The target was a bacterial alpha/beta hydrolase, or possibly one domain of it. The site was a patch made almost entirely of loops, and the binder was a nanobody.

Target sequence: MKPINLVCFSHGKESGPWGTKIKHLASIAKRLGFNVMSPDYSSEMNPNERVKMLLAKKPQAINKLVLVGSSMGGYVSLVSSKELNPDGLFVLAPAVFLEGFEIQNPKPTAKIIEIVQGWNDVVVPTENVISYANENKITLHLVDSDHRLTSELKNIGDIFEVFLKNVLKIS

Starting nanobody: QVQLVESGGGLVQAGGSLRLSCAASGIIFSDATFAWYRQDPGKQRALVARILADGYTYYDDSVKGRFTISRDNAKNTVHLQMNSLKPEDTAVYYCNAQGPAGLSDYWGQGTQVTVSS

The predicted pose of the binder on its target:
Amino acid sequence: MKPINLVCFSHGKESGPWGTKIKHLASIAKRLGFNVMSPDYSSEMNPNERVKMLLAKKPQAINKLVLVGSSMGGYVSLVSSKELNPDGLFVLAPAVFLEGFEIQNPKPTAKIIEIVQGWNDVVVPTENVISYANENKITLHLVDSDHRLTSELKNIGDIFEVFLKNVLKIS
Amino acid sequence: QVQLVESGGGLVQAGGSLRLSCAASGIIFSDATFAWYRQDPGKQRALVARILADGYTYYDDSVKGRFTISRDNAKNTVHLQMNSLKPEDTAVYYCNAQGPAGLSDYWGQGTQVTVSS
């Protein structure tokens, strides 16, 4: 049975499927009436194989589908959105224009897309994400944090809540 | 430059135990993901266990309940405790590391584990 509204999280390289960021955002999604899932990608470190894993899960919802991804999981969410066509796409410090990733400039498909990026990110250079957002005309939130974004977690949660409310308003 | 040095391999009878160690240098240890891989003759390396920077662990189904991966950030070492060893566990075991940036793998030289019946 498909959930009415679903958020599917894709974790990054440094944490498992229920790390601090995902737990926080999941609690917000649940409060707004979304079901949540977070596949465990930890057996696979190849980002394109993680894309295949997400597509094989075939996340679906009756009303609204949202993909949320962090770092490598941001890449996975952006690339997978072409096939999954979610209503919302929310990515944290996404791996774009990053050496080693096959699709440097993934072209996402979603009705609402937002990016959160830290100014002090030494893993995914901030200028990569600024350039990516500018080229693809995506809303970008720059916050005073590093790659993990945990020092700004409360603020990011508030941004995410507004984002989800906007997704629910899509007719 | 990143260096990974394995130790603790050897010959052991079935049912026995071994503890593999991997000393890491040239990498920010607390930010890195570590893994143990095994290689059988003529085959590609296969993942045995992984430990992420935050401590989350993954195990191949064949070793769950028998092997334990751990990390000691104070000593910059990763361990694989191998219990209830079987002859099919015989392989060369490699320590692997990835830093938080990029997708480059770093490998140790490997250590032989031989389990006799």

Numbering runs sequentially along each chain, with no antibody scheme. All structures and binding verdicts here came from computation, and none from experiment.

At the start, the nanobody's CDR2 lay across the target's E14 to P17 stretch and the neighbouring D40, S42, S43 and M45. CDR3 reached the target's K13, F101 and V123. Replacements always refer to the nanobody, and each mutant was built on and compared with the baseline, the best design up to that point.

The first mutant combined A53K and Y58L in CDR2 with P100F and A101F in CDR3, and was far inferior by the score. The nanobody's A53 had rested on the target's E14, and its Y58 on S42 and S43, while its P100 and A101 sat by V123. The mutant had no reliable pose. Crowding by the new rings was possible, but no replacement could be singled out.

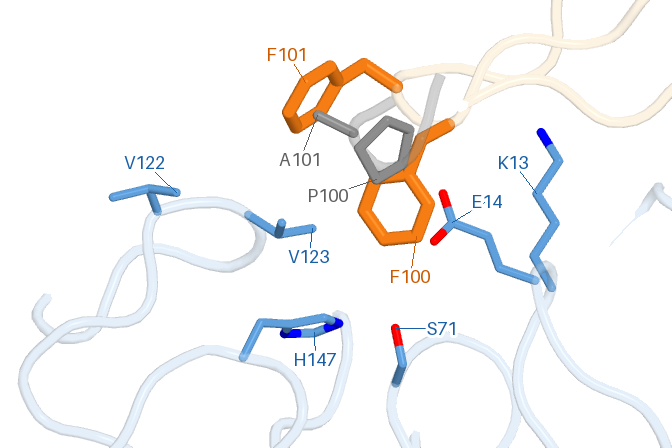
A101F and P100F near the target's K13, E14 and V123, with old side chains gray, new ones orange and target residues blue. Here and below, any dashes link polar atoms that lie close in one sampled model; the text counts only contacts that most of the models share.

A53E, Y56T, Y58F and L103A together were predicted to be very harmful. The nanobody's Y56 had covered the target's G16 and P17 and hydrogen-bonded to D40, and its L103 had leaned on the target's P47, G100 and F101. Threonine and alanine offered much less surface, which may have contributed to the lack of a dependable pose.

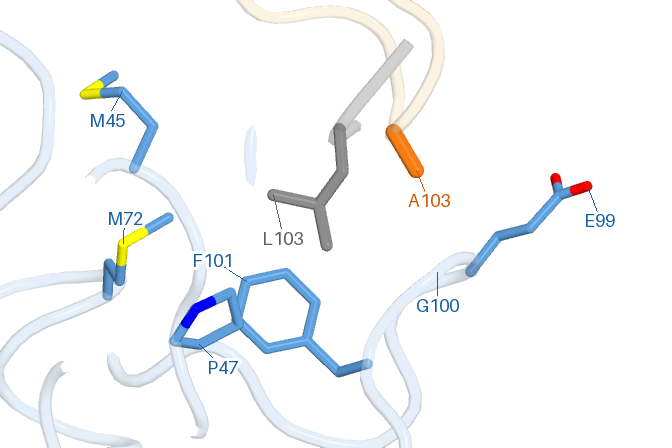
L103A overlaid on the baseline pose, near the target's P47, G100 and F101.

With R50T, L52F, D54T and Y58F, all in CDR2, the modelled interaction got much weaker. The nanobody's R50 had hydrogen-bonded to the backbone of the target's S42 and lain against M45, while its L52 and D54 met E14 and S15. No trustworthy pose emerged to separate the four effects.

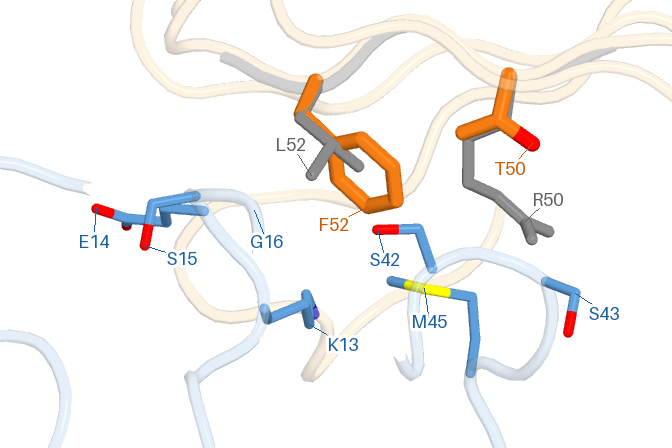
L52F and R50T overlaid on the baseline pose, near the target's E14, S15, S42 and M45.

The next mutant carried R50E, A53K, Y56I and Y58S, and was far inferior by the score. It reversed the charge facing the backbone of the target's S42 and removed both aromatic rings around that serine. The model could not place it with confidence.

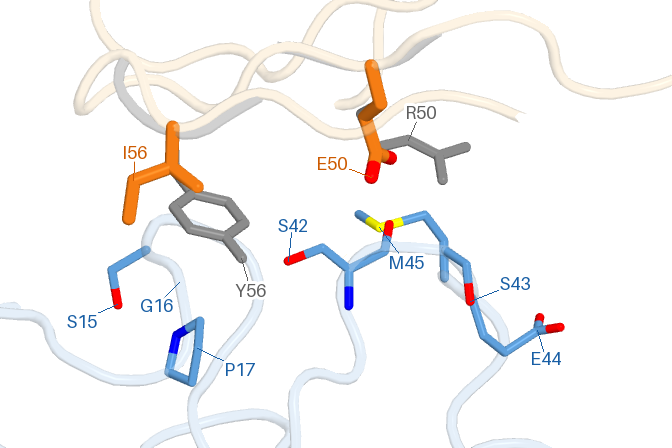
Y56I and R50E overlaid on the baseline pose, near the target's G16, P17, S42 and M45.

R50M alone was predicted to be very harmful. Methionine kept a long side chain that might have suited the target's M45, but could not donate arginine's hydrogen bond to the S42 backbone. The pose became unreliable, suggesting that greasy contact was not enough here.

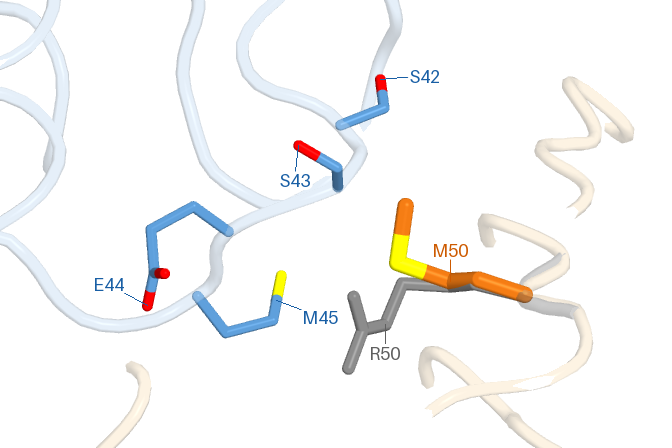
R50M overlaid on the baseline pose, beside the target's S42 to M45.

With Y56W, the modelled interaction got stronger. Like tyrosine, tryptophan lay on the target's G16, P17 and D40 and hydrogen-bonded to D40. It gave up the packing on S42, while the nanobody's P100 gained contact with the target's E14. The broader indole probably suited the exposed glycine and proline surface while still supplying a donor for the aspartate. This became the baseline.

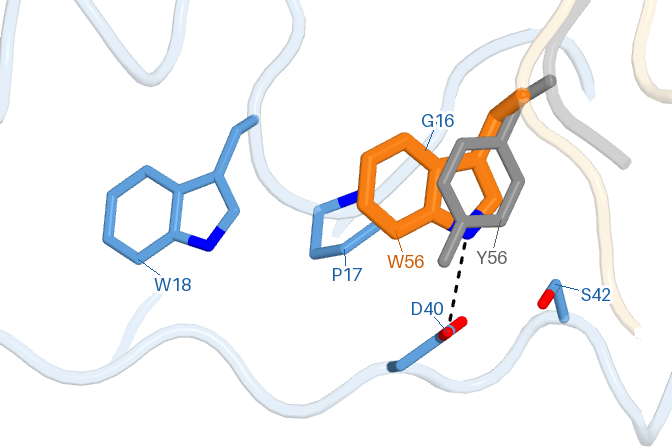
Y56W beside the target's G16, P17, W18, D40 and S42.

R50N, L52K, Y58Q and Q98L made a mutant far inferior by the score. In the baseline, the nanobody's R50 had bonded to the backbone of the target's S42 and S43, its L52 had touched S15 and S42, and its Q98 had rested on K13 and M45. No credible pose remained. Losing the arginine was a plausible cause, though it was not isolated.

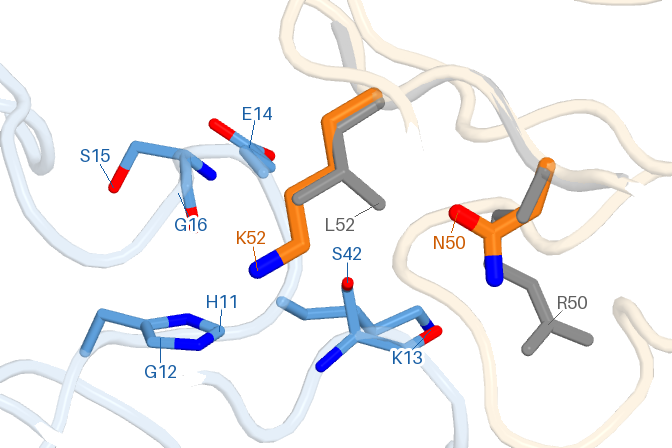
L52K and R50N overlaid on the baseline pose, near the target's K13, S15 and S42.

The combination of D31S, L52V, D54E and L103A was predicted to be very harmful. The nanobody's D31, in CDR1, had only grazed the target's E14, whereas its D54 had hydrogen-bonded to the backbone of E14 and G16. Glutamate kept that charge but changed its reach, and both leucines shrank. With the pose uncertain, the blame could not be divided.

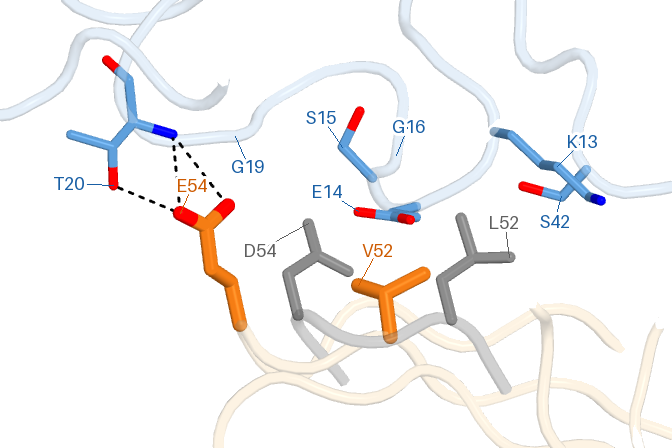
L52V and D54E near the target's E14, S15, G16 and S42.

R50K made the modelled interaction much weaker, conservative as it looked. Lysine retained the positive charge, yet the mutant found no convincing pose. Taken with methionine, this suggested that the backbone of the target's S42 and S43 needed the reach and multiple donors of arginine's flat guanidinium group.

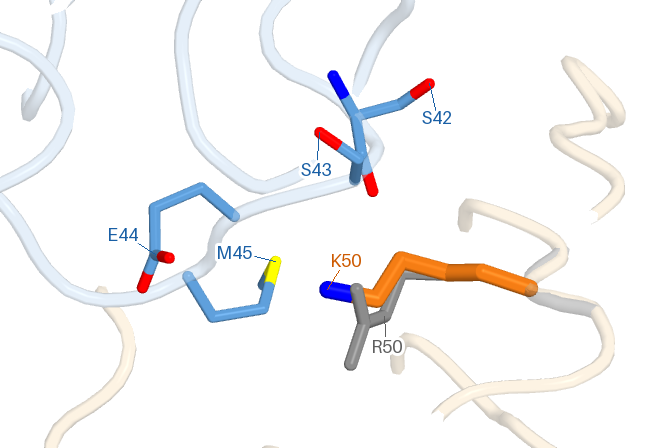
R50K overlaid on the baseline pose, beside the target's S42 to M45.

D54S was also far inferior by the score. Aspartate had packed against the target's S15 and bonded to the G16 backbone, besides making a backbone-to-backbone bond with E14. Serine could in principle have kept that last bond, so the absence of a reliable pose pointed to the carboxylate, probably as an acceptor for G16.

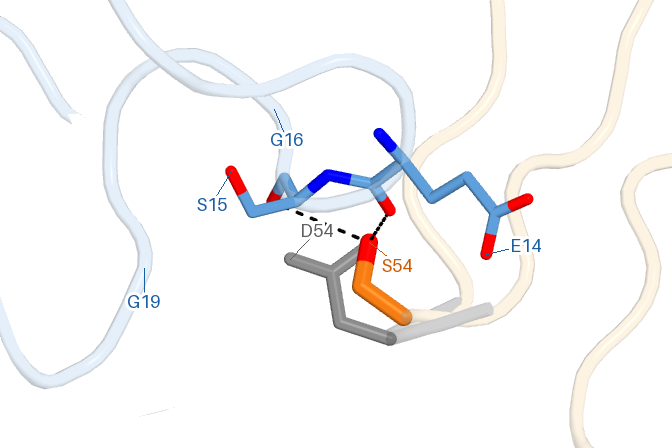
D54S beside the target's E14, S15, G16 and G19.

L52F on its own was predicted to be helpful. Leucine had touched the target's S15 and S42, and phenylalanine extended this to K13 and E14. The nanobody's W56 gained a hydrogen bond to the target's S42, although its A53 lost packing on E14 and its D54 lost the backbone bond there. The ring probably filled the space between the target's loops better. It joined W56 in the baseline, despite having appeared earlier in a poorly scoring combination.

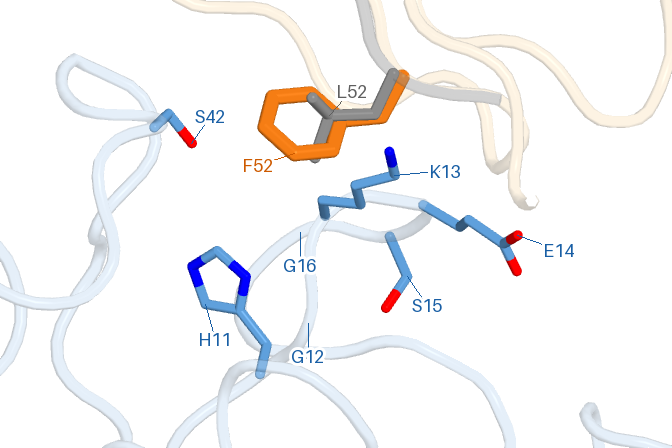
L52F among the target's H11 to G16 and S42.

G102F was predicted to be harmless, with no clear gain. Glycine had made a backbone hydrogen bond to the target's K13, whereas phenylalanine packed against K13 and the hydrophobic M72, A95, L98, F101 and V123. The nanobody's A101 took over the bond to K13, and its L103 picked up the target's E99. The contacts did not explain why so much new packing left the score level. The baseline kept glycine.

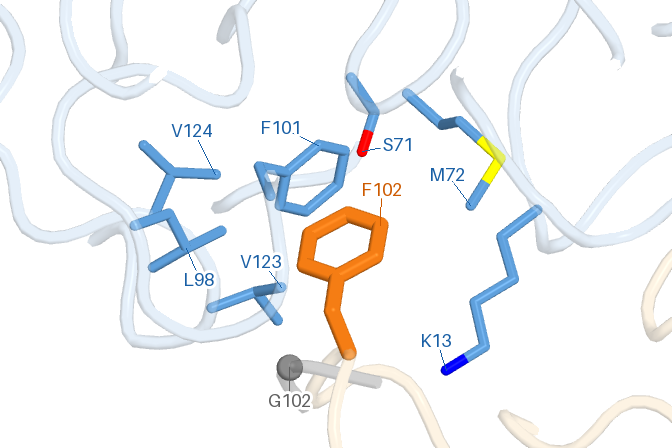
G102F among the target's K13, M72, L98, F101 and V123.

With G99Y, the modelled interaction got weaker. The backbone bond to the target's K13 survived, but the ring added no contact, and the nanobody's W56 lost both its packing and its hydrogen bond with the target's D40. A bulky residue here may have shifted how the whole nanobody sat.

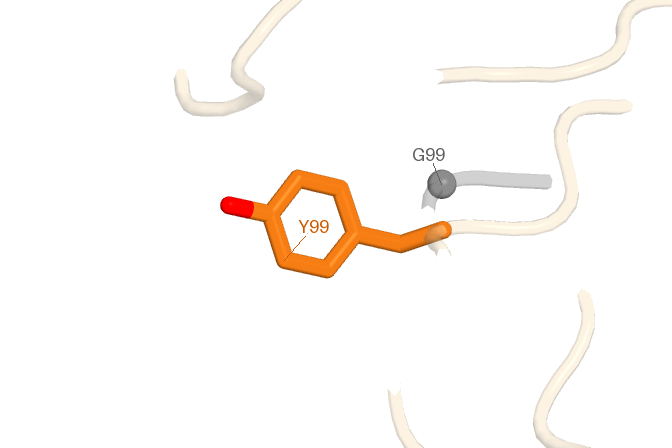
G99Y, with no target residue near enough to be drawn.

A mutant with R50Y, F52W, Y58L and G99D was far inferior by the score. It removed the arginine facing the target's S42, enlarged the ring against K13 to S15, took a ring away from S43 and replaced the glycine bonded to K13. Any of these could have accounted for its uncertain placement.

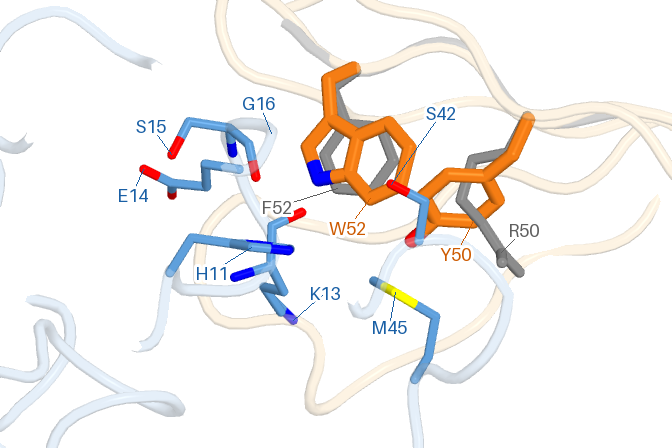
F52W and R50Y overlaid on the baseline pose, near the target's K13, S15, S42 and M45.

D31Y, Y58W, G102F and L103P together were superior by the score. At the nanobody's position 31, a salt bridge that had formed with the target's R148 gave way to tyrosine packing, a common pairing for arginine. Its W58 covered the target's S42 and S43 as tyrosine had, and its F102 settled against K13, M72, L98, F101 and V123. Its P103 touched the target's E99, where leucine had met G100 and F101. The nanobody's F52 also reached the target's G16, and its A101 bonded to K13.

Since G102F alone had been neutral, the gain presumably needed something else in the set. Proline might have stiffened CDR3 around the new ring, but that was untested. All four replacements entered the baseline.

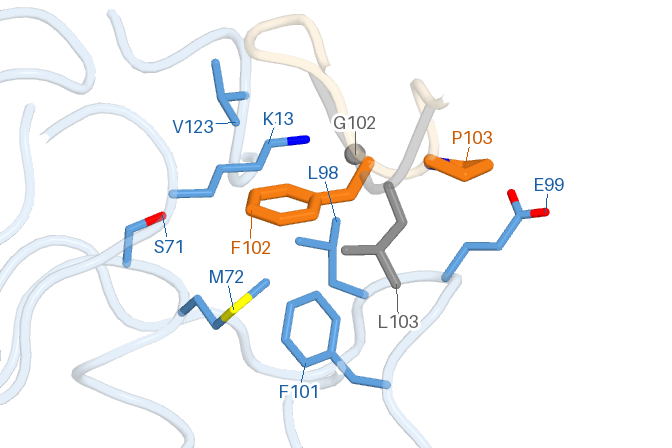
G102F and L103P near the target's K13, M72, L98, E99, F101 and V123.

Y31W, T33I, R50P and F102I were predicted to be very harmful as a set, and the nanobody moved to a different pose. Its position 31 left the target's R148 and found no stable partner. Its position 33 traded threonine's hydrogen bond to the target's K13 backbone for contact with W18. Its P50 and I102 merely brushed the target's S27 and V36/M37, respectively. Losing several anchors together probably released it from the site.

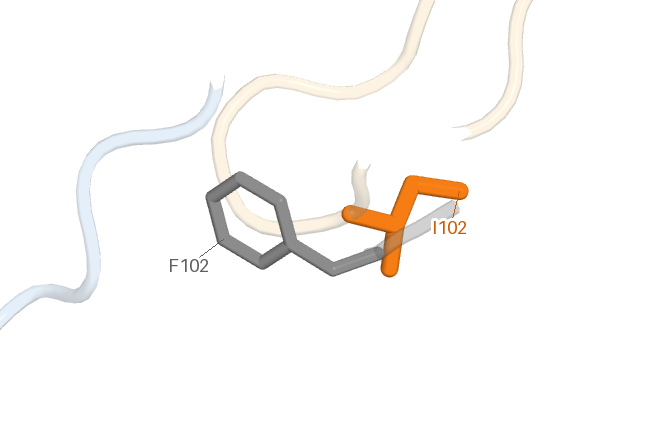
F102I with the baseline nanobody overlaid on the mutant's pose, and no target residue near enough to be drawn.

The reversion W58Y was predicted to be harmless, scoring about level with the baseline. Either ring rested on the target's S42 and S43, so tryptophan probably contributed little to the earlier four-replacement gain. The baseline kept W58.

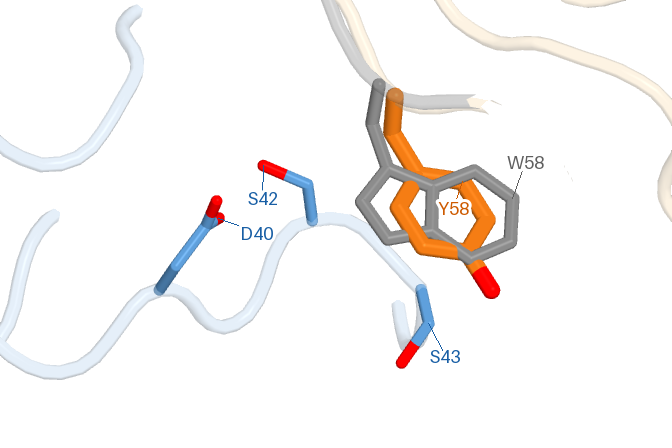
W58Y beside the target's D40, S42 and S43.

The best design overall therefore carried D31Y, L52F, Y56W, Y58W, G102F and L103P. It was far superior to the start by the score, and its interface was modelled with confidence.

Final nanobody: QVQLVESGGGLVQAGGSLRLSCAASGIIFSYATFAWYRQDPGKQRALVARIFADGWTWYDDSVKGRFTISRDNAKNTVHLQMNSLKPEDTAVYYCNAQGPAFPSDYWGQGTQVTVSS

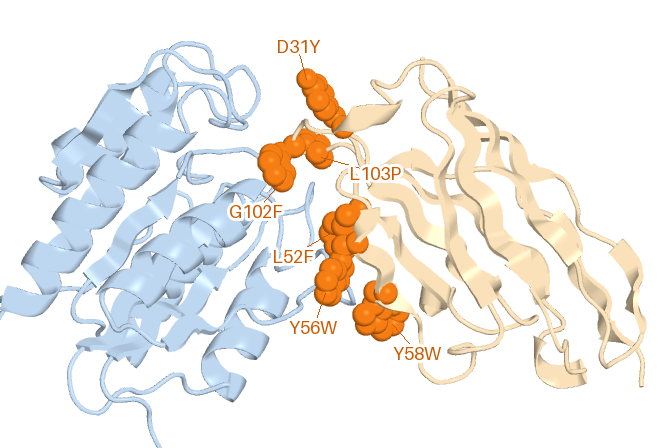
The final complex, with the target pale blue, the nanobody pale orange and side chains that differ from the start as orange spheres.

For this target, the predictions favored a CDR2 with precise polar anchors and broad aromatic rings. The anchors were the nanobody's R50, against the target's S42 backbone and M45, and its D54, against S15 and the G16 backbone. The favored rings were phenylalanine at 52, along the target's K13 to G16, and tryptophan at 56, covering G16 and P17 while bonding to D40. Either tyrosine or tryptophan served at 58.

In CDR3, the predictions favored glycine over tyrosine at 99, and the better designs kept backbone bonds to the target's K13. The nanobody's F102 in the hydrophobic patch, P103 beside it and Y31 on the target's R148 were supported only as a group. The changes the predictions most clearly disfavored were bulk at 99, serine at 54 and loss of the arginine at 50, even to lysine.